Antibody Fv designs against a bacterial MaoC-like domain-containing protein

The target, a MaoC-like domain-containing protein: MASSLDAPKAVGFTDTLYFEDVPLQSVFTSSGRTITEADVTTFAGLSGDYNMLHVDEEFASQTPFGGRIAHGLLILSIASGLTTRLPVLTALQPSLLGMTSVSCSWPAPTKIGDTIRVDLTFESAKLTRSGSRGIVTERRVALNQAGAVVLDSQWELLVARRPENRP

The starting Fv, with heavy (H:) and light (L:) chains each numbered sequentially: VH: QVQLQQSGPEVVKPGASVKMSCKASGYTFTYEVMHWVRQKPGQGLDWIGYILPKTGNTDYDEKFKGKATLTSDTSTSTAYMELSSLRSEDTAVYYCARPDSKGILYAGFAYWGQGTLVTVSS VL: DIVMTQSPDSLAVSLGERVTMNCKSSQSLRLGGGLPNVLAWYQQKPGQSPKLLIYWGSTRASGVPDRFSGSGSGTDFTLTISSVQAEDVAVYYCQQDLDDITFGGGTKLEIK

Backbone model:
């Protein structure tokens, strides 16, 4: 839950992170999330992606995967959700200008019943040469219970500079 | 009203240095980046670089690295540019300019000084 | 470096005519994520400093008359003056702010 519905008065005044505060070289690890059959069937319904690899066990069992696999895009979506509630990303939210790109690969498949966790690192933070805004690159890697990489992704964010006129 | 008042024209010989000023008023000088732009006679605009007065941080276009040095004096709300090893092709009008902030995303240069003419002649 | 190319180099029109001038960048000026294009237009009248007309591709700066408008996206941008007036005699420059800052070479507007 990234919502501030419980409006704590004493805590929220000074915890915004700006471009200058991005913690390079730190790794932030999410909680685990088990991928269920319900997740896969719900995502098929939501996305319209009913490829036999995701929905037809008889077909999928005859492939090198040996059974149904989760959609790559489902794993990307769940990885986003797992990282969204990390305290570091909650603190960056007010300074986020926008997420401009995501690139990714799926080195290993995710099966129903697998549990994934996401390691988030800030790979680089560079100010534009004009000084107008910051460009932050994050790496988000999802690992299953066996330590295999099921998602390797890079996320590009534009992040505001600290406003010099804030009291 | 934001105002940028630049120092007067300079006539210098090749090889000399010149230091020009840009005095800011109507806003808190330390809070905003200050840019510098060159315009050679009859030509367009070339970005030189910027300074952030609060920290002294600067960056420059590649062709001005080693040529231009940007500084500021926060006690007088004045930005400075020093040009070194001047040659005849450095003859130009030099402007200071400040971007406008619209929320947290910077817009274009809303505020310009009147320009300082530097003439390099033997 | 991003090259900004303006066309035409100059044009002459009659009072009240509609004018368009173009600016092309060597790279897309979209920031991504639905953010605005980082493209500005300036007017420089003879003997004066540049004046900001348009920022973010199409947003009119404060105090700029409604006859000025910007359009375009990505690499191709247009400044339009809907009904040219005598005081519009100037050179017009586009400018990008994707990483560094570069300006176009300018379009000179004259009245016939």
């Amino acid at each position: 839950m990234a919502s501030s519905l419980d409006a704590p008065k004493a805590v929220g005044f000074t915890d915004t992170l700006y471009f200058e505060d991005v913690p390079l070289q730190s790794v932030f690890t999410s909680s685990g999330r088990t991928i269920t059959e319900a997740d896969v069937t719900t995502f098929a319904g939501l996305s319209g992606d009913y490829n036999m690899l995701h929905v037809d066990e008889e077909f999928a069992s005859q492939t090198p995967f040996g059974g149904r696999i989760a959609h790559g895009l489902l794993i990307l979506s769940i990885a986003s959700g797992l990282t969204t509630r990390l305290p570091v990303l909650t603190a960056l939210q007010p300074s986020l200008l926008g997420m401009t790109s995501v690139s990714c690969s799926w080195p290993a498949p995710t099966k129903i019943g697998d549990t994934i966790r996401v390691d988030l690192t800030f790979e680089s933070a560079k100010l534009t040469r004009s000084g107008s805004r910051g460009i932050v690159t994050e790496r988000r890697v999802a690992l299953n219970q066996a330590g295999a990489v099921v998602l390797d992704s890079q996320w590009e964010l534009l992040v505001a500079r600290r406003p010099e006129n804030r009291p | 009203q934001v105002q940028l008042q630049q120092s007067g024209p300079e006539v210098v010989k090749p090889g000399a240095s010149v230091k020009m000023s840009c005095k800011a008023s109507g806003y808190t000088f330390t809070y905003e980046v200050m840019h510098w732009v060159r315009q050679k006679p009859g030509q367009g605009l070339d970005w030189i670089g910027y300074i952030l007065p609060k920290t002294g941080n600067t960056d420059y276009d590649e062709k001005f690295k080693g040529k231009a040095t940007l500084t500021s004096d926060t006690s007088t709300s004045t930005a400075y540019m020093e040009l070194s090893s001047l040659r005849s092709e450095d003859t130009a009008v030099y402007y200071c300019a400040r971007p406008d902030s619209k929320g947290i995303l910077y817009a274009g240069f809303a505020y310009w000084g009147q320009g300082t003419l530097v003439t390099v002649s033997s | 470096d991003i090259v900004m190319t303006q066309s035409p180099d100059s044009l002459a029109v009659s009072l009240g005519e509609r004018v368009t001038m173009n600016c092309k960048s060597s790279q897309s000026l979209r920031l991504g994520g639905g953010l605005p294009n980082v493209l500005a237009w300036y007017q420089q009248k003879p003997g004066q400093s540049p004046k900001l007309l348009i920022y973010w591709g199409s947003t009119r700066a404060s105090g700029v008359p409604d006859r000025f408008s910007g359009s375009g996206s990505g690499t191709d941008f247009t400044l339009t003056i809907s009904s040219v007036q005598a005081e519009d005699v100037a050179v017009y420059y586009c400018q990008q702010d994707l990483d560094d800052i570069t300006f176009g070479g300018g379009t000179k507007l004259e009245i016939k």

All structures and binding outcomes here were predicted by computation, and none was checked by experiment.

With L:D97→S, in CDR-L3, the first variant was predicted to bind far less avidly than the starting design. The aspartate had hydrogen-bonded to target S130 and S132 and held R133 through a salt bridge and a backbone hydrogen bond. The serine variant could not be placed reliably on the target, probably because a short, neutral side chain could not replace that carboxylate.

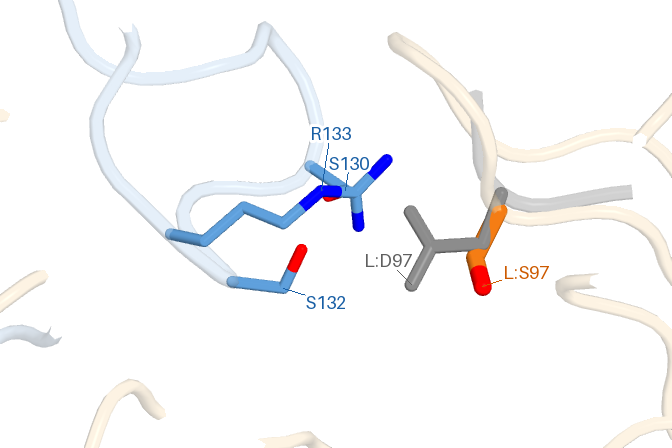
L:D97→S beside target S130, S132 and R133, with the old side chain in gray, the new one in orange and the target in blue. Throughout, dashed lines are the polar contacts of just the one model drawn; a bond that most other predictions lack is treated as absent in the text.

After H:Y50→F, in CDR-H2, the starting design was matched in predicted binding and stayed in place. Phenylalanine lay against target R129, S130 and G131 just as tyrosine had, and H:I104 picked up a contact with target S95. The hydroxyl seemed dispensable.

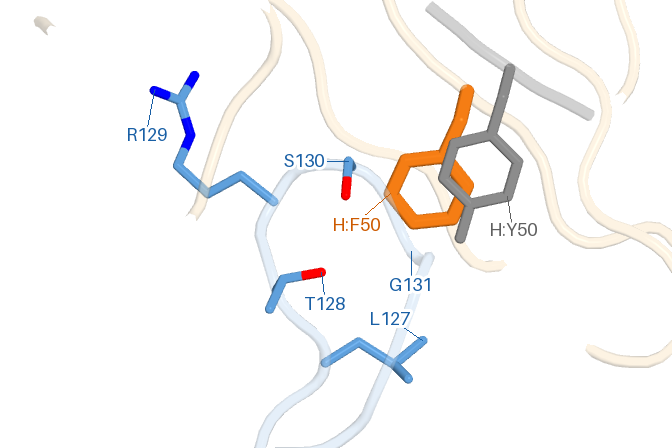
H:Y50→F beside target L127 to G131.

L:D99→R, in CDR-L3, appeared detrimental to predicted binding and was dropped. The aspartate had rested against target R129 and hydrogen-bonded to its backbone, while its own backbone bonded to R129 and S130. No dependable binding mode emerged with arginine, whose length and positive charge probably suited this arginine-bearing loop poorly.

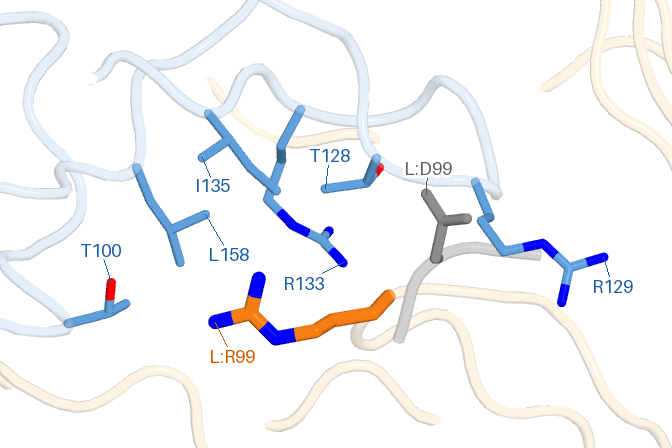
L:D99→R with target T128, R129 and R133 among its neighbors.

L:L98→I, also in CDR-L3, left the binder about as potent as the starting design in the model and was not kept. Both residues hydrogen-bonded to target R133 through their backbone, which may explain why the change in branching mattered little.

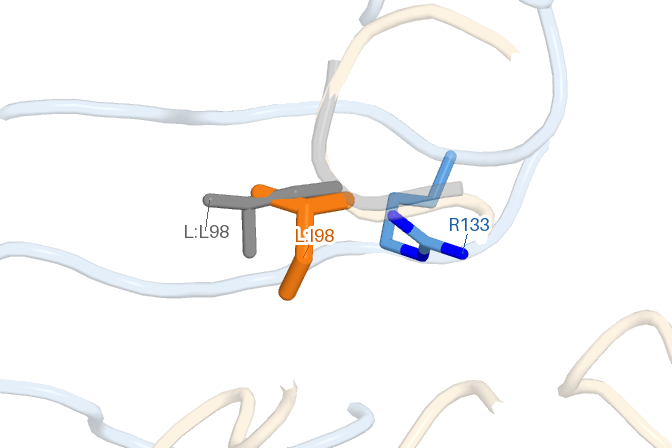
L:L98→I beside target R133.

With L:G33→D, in CDR-L1, the binder was expected to bind more avidly, and this variant became the best design so far. Glycine had only grazed target M99 and T100, and aspartate made no lasting contact, so the contacts did not explain the gain. Replacing a flexible glycine may have altered the loop's preferred shape.

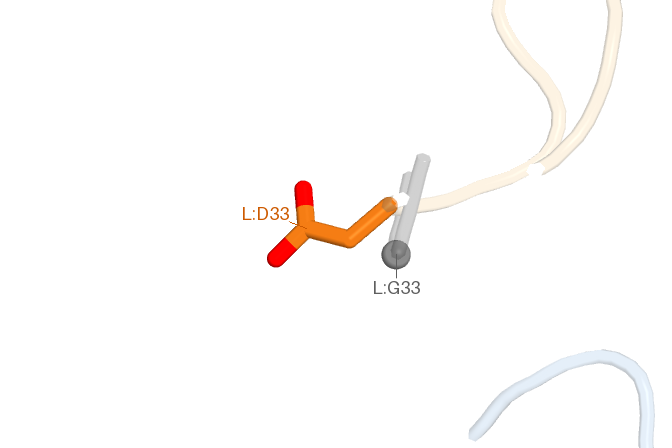
L:G33→D, with the old binder laid onto the new pose and no target residue near enough to draw.

When H:S101→T was made in CDR-H3, predicted binding stayed level with the best design so far, and serine was retained. Neither residue engaged the target consistently, so the added methyl group apparently had little to act on.

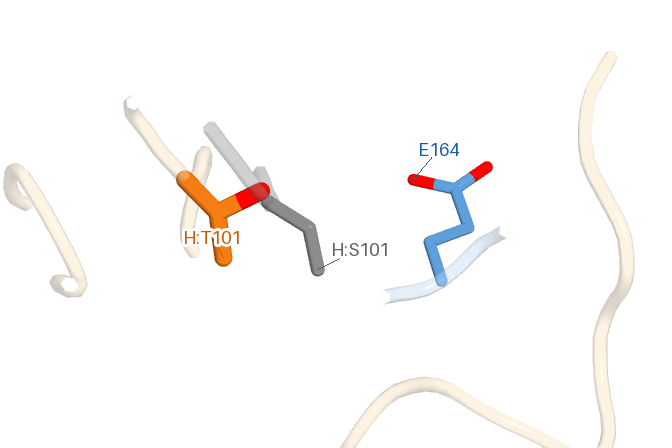
H:S101→T near target E164.

L:L98→P appeared severely detrimental to computed binding and was discarded. Leucine had made a backbone hydrogen bond to target R133, whereas the proline variant had no trustworthy pose. Proline lacks an amide hydrogen and restricts the main chain, so it probably disturbed a CDR-L3 geometry that isoleucine had preserved.

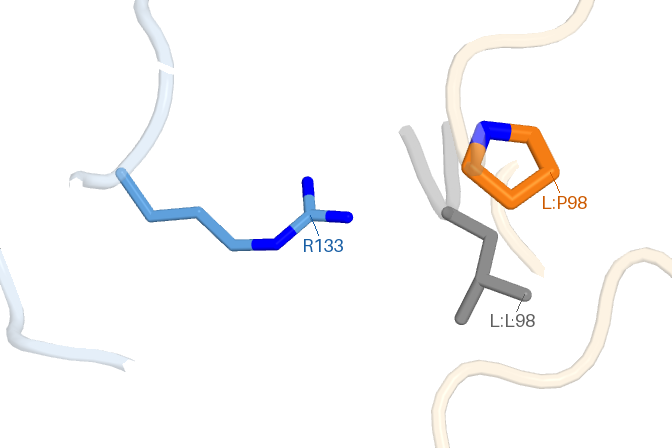
L:L98→P beside target R133.

L:D97→S, now tried on the design carrying L:D33, rendered the binder far less potent in the model and was again dropped. As before, a well-defined pose vanished along with the aspartate that had bonded to target S130, S132 and R133. The CDR-L1 edit evidently could not compensate.

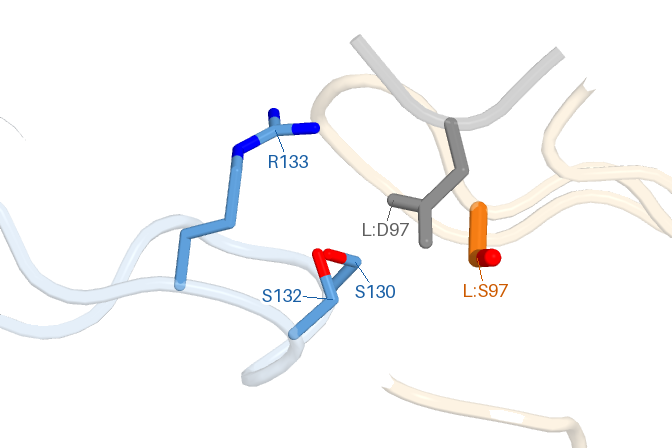
L:D97→S on the L:D33 background, beside target S130, S132 and R133.

With L:L31→Y, in CDR-L1, the binder was predicted to bind less avidly than the best design so far, so leucine stayed. Leucine had nestled against both target R133 and L158, but tyrosine reached only L158. The larger, flat ring probably fitted less well between the two.

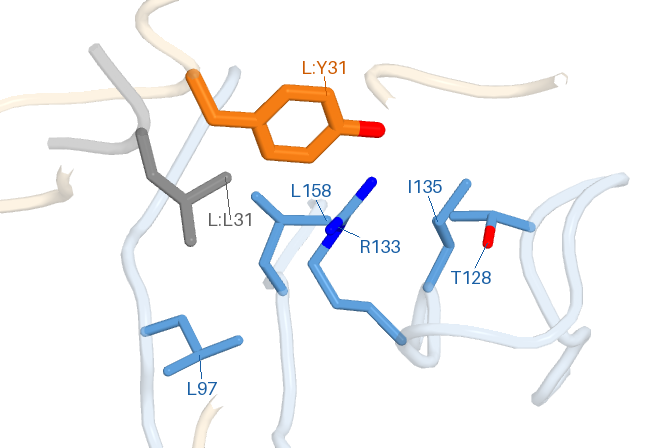
L:L31→Y with target L97, R133, I135 and L158 nearby.

After H:Y27→N, in CDR-H1, the best design so far was matched in modelled binding, and the edit was set aside. Neither tyrosine nor asparagine made a steady contact with the target, which was consistent with so little effect.

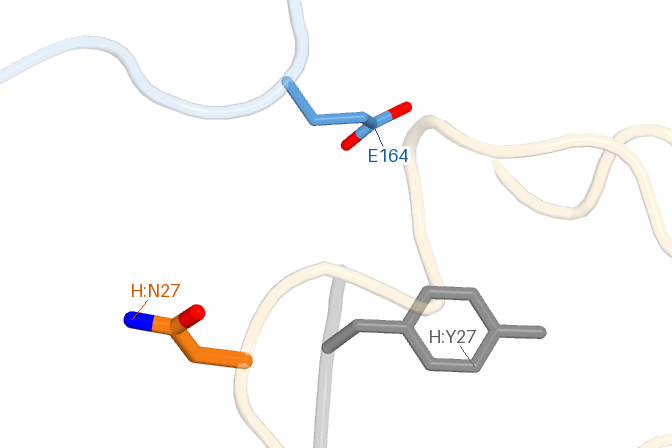
H:Y27→N with target E164 in view.

H:D59→N, in CDR-H2, appeared inconsequential for predicted binding and was not adopted. In the best design so far, the aspartate lay against target R129 and formed a salt bridge with it. Asparagine kept the packing but hydrogen-bonded to the R129 backbone instead. H:Y60 lost its backbone hydrogen bond to R129, while the like charge of H:K65 no longer sat close to that arginine. These gains and losses may have cancelled.

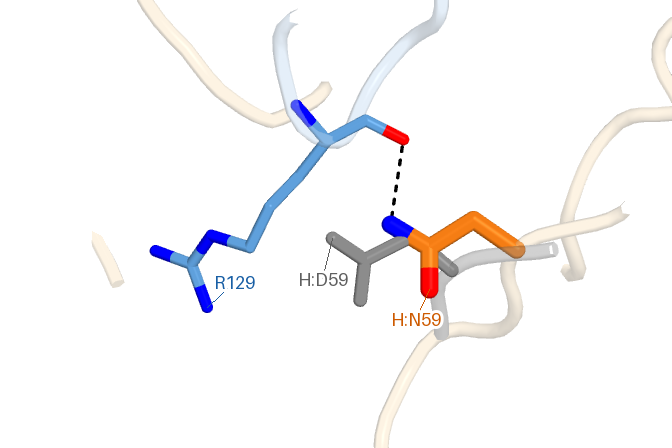
H:D59→N beside target R129.

L:G32→L, in CDR-L1, rendered the binder more potent in the model, and it joined L:D33 in the best design so far. Glycine had made no stable contact, whereas leucine settled against target G98, T100 and L158. A nonpolar side chain probably helped by covering strand surface that glycine could not reach.

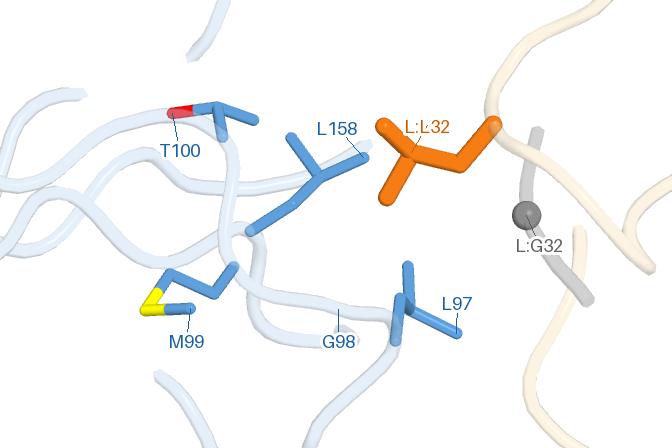
L:G32→L beside target L97 to T100 and L158.

With H:Y50→S, the binder was expected to bind much as before, and tyrosine was retained. The ring's packing against target R129, S130 and G131 gave way to a hydrogen bond from serine to the R129 backbone. H:K65 was no longer close to R129, and L:L32 lost touch with target L158. Together with the phenylalanine variant, this suggested that either packing or a polar contact could serve here.

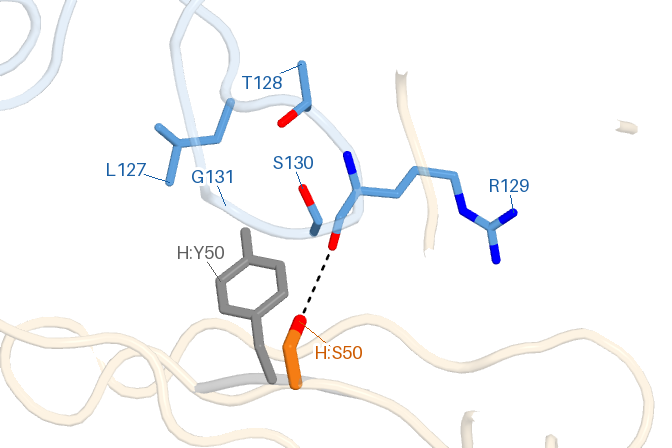
H:Y50→S beside target L127 to G131.

When H:Y106→T was made in CDR-H3, the best design so far was matched in predicted binding and remained unchanged. Tyrosine had touched target S132 and hydrogen-bonded to R161, and threonine kept only the S132 contact. H:L52 also lost its contact with R161, but H:E32 gained a salt bridge to that arginine, which may have made up the difference.

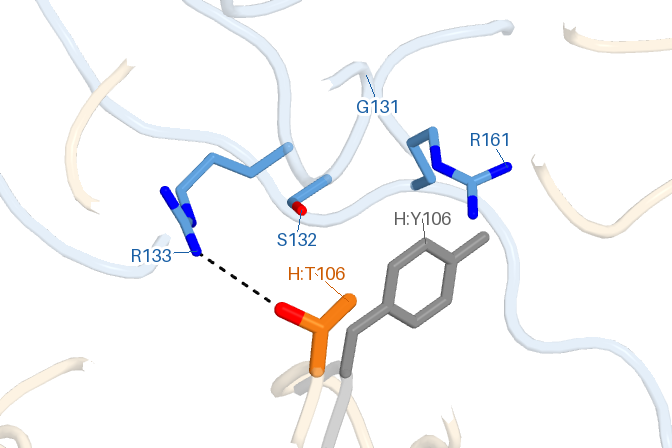
H:Y106→T beside target G131, S132, R133 and R161.

H:K102→S, in CDR-H3, appeared beneficial to computed binding and was carried forward. Lysine had had no steady partner, and serine only brushed target P163 and E164. The new contacts arose elsewhere: H:S101 made a backbone-to-backbone hydrogen bond with target E164, H:Y106 packed against R161, and H:H35 hydrogen-bonded to the S130 backbone. Removing the long, charged side chain may have let the loop sit closer to the target.

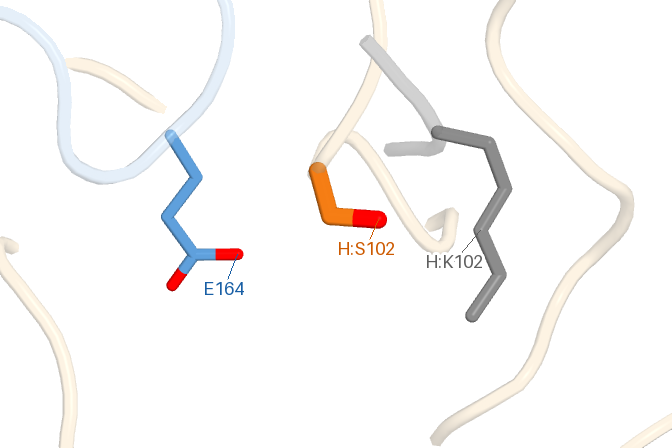
H:K102→S near target E164, with the old binder laid onto the new pose.

H:H35→E, in CDR-H1, left the binder about equally potent in the model and was not kept. Histidine had pressed against target S130 and hydrogen-bonded to its backbone, while glutamate made only glancing contact. A new hydrogen bond from H:Y106 to the backbone of target R162 may have offset the loss.

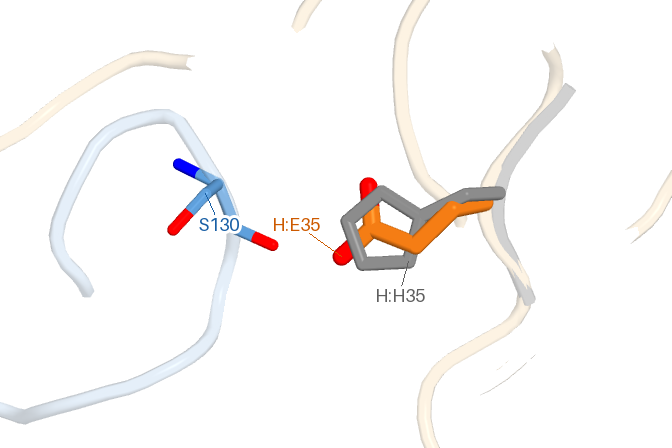
H:H35→E beside target S130.

The best design overall carried L:G33→D + L:G32→L + H:K102→S. It was predicted to bind far better than the starting design, although confidence in its modelled interface was only moderate.

Its sequence: VH: QVQLQQSGPEVVKPGASVKMSCKASGYTFTYEVMHWVRQKPGQGLDWIGYILPKTGNTDYDEKFKGKATLTSDTSTSTAYMELSSLRSEDTAVYYCARPDSSGILYAGFAYWGQGTLVTVSS VL: DIVMTQSPDSLAVSLGERVTMNCKSSQSLRLLDGLPNVLAWYQQKPGQSPKLLIYWGSTRASGVPDRFSGSGSGTDFTLTISSVQAEDVAVYYCQQDLDDITFGGGTKLEIK

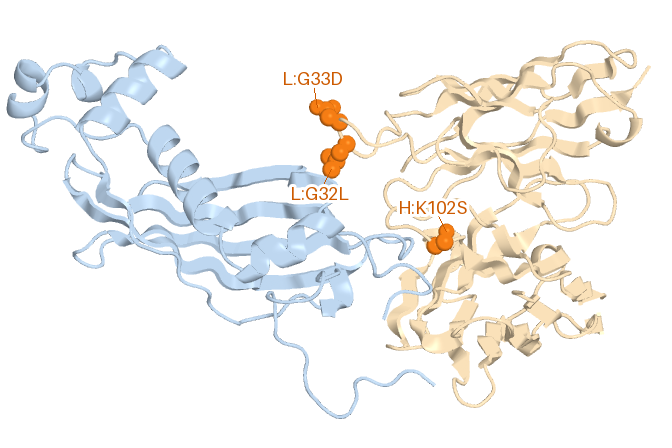
The whole final complex, with the target in pale blue, the binder in pale orange and the side chains that differ from the start as orange spheres.

Above all, the predictions favored an acidic CDR-L3 against the target loop from R129 to R133. Aspartate was preferred at L:97, where it bridged S130, S132 and R133, and at L:99, while L:D100 added a salt bridge to R129. L:98 accepted leucine or isoleucine. On the neighboring strands, the models favored leucines at L:31 and L:32 to cover target L158 and, respectively, R133 and G98. They also preferred aspartate to glycine at L:33, for no clear structural reason.

On the heavy chain, the predictions favored a small serine over lysine at H:102, with nearby CDR-H3 residues meeting target R161 and E164. H:35, H:50, H:59 and H:106 contacted the target but tolerated the replacements tried. The choices to avoid, by these models, were serine at L:97, proline at L:98, a positively charged arginine at L:99 and a bulky tyrosine at L:31.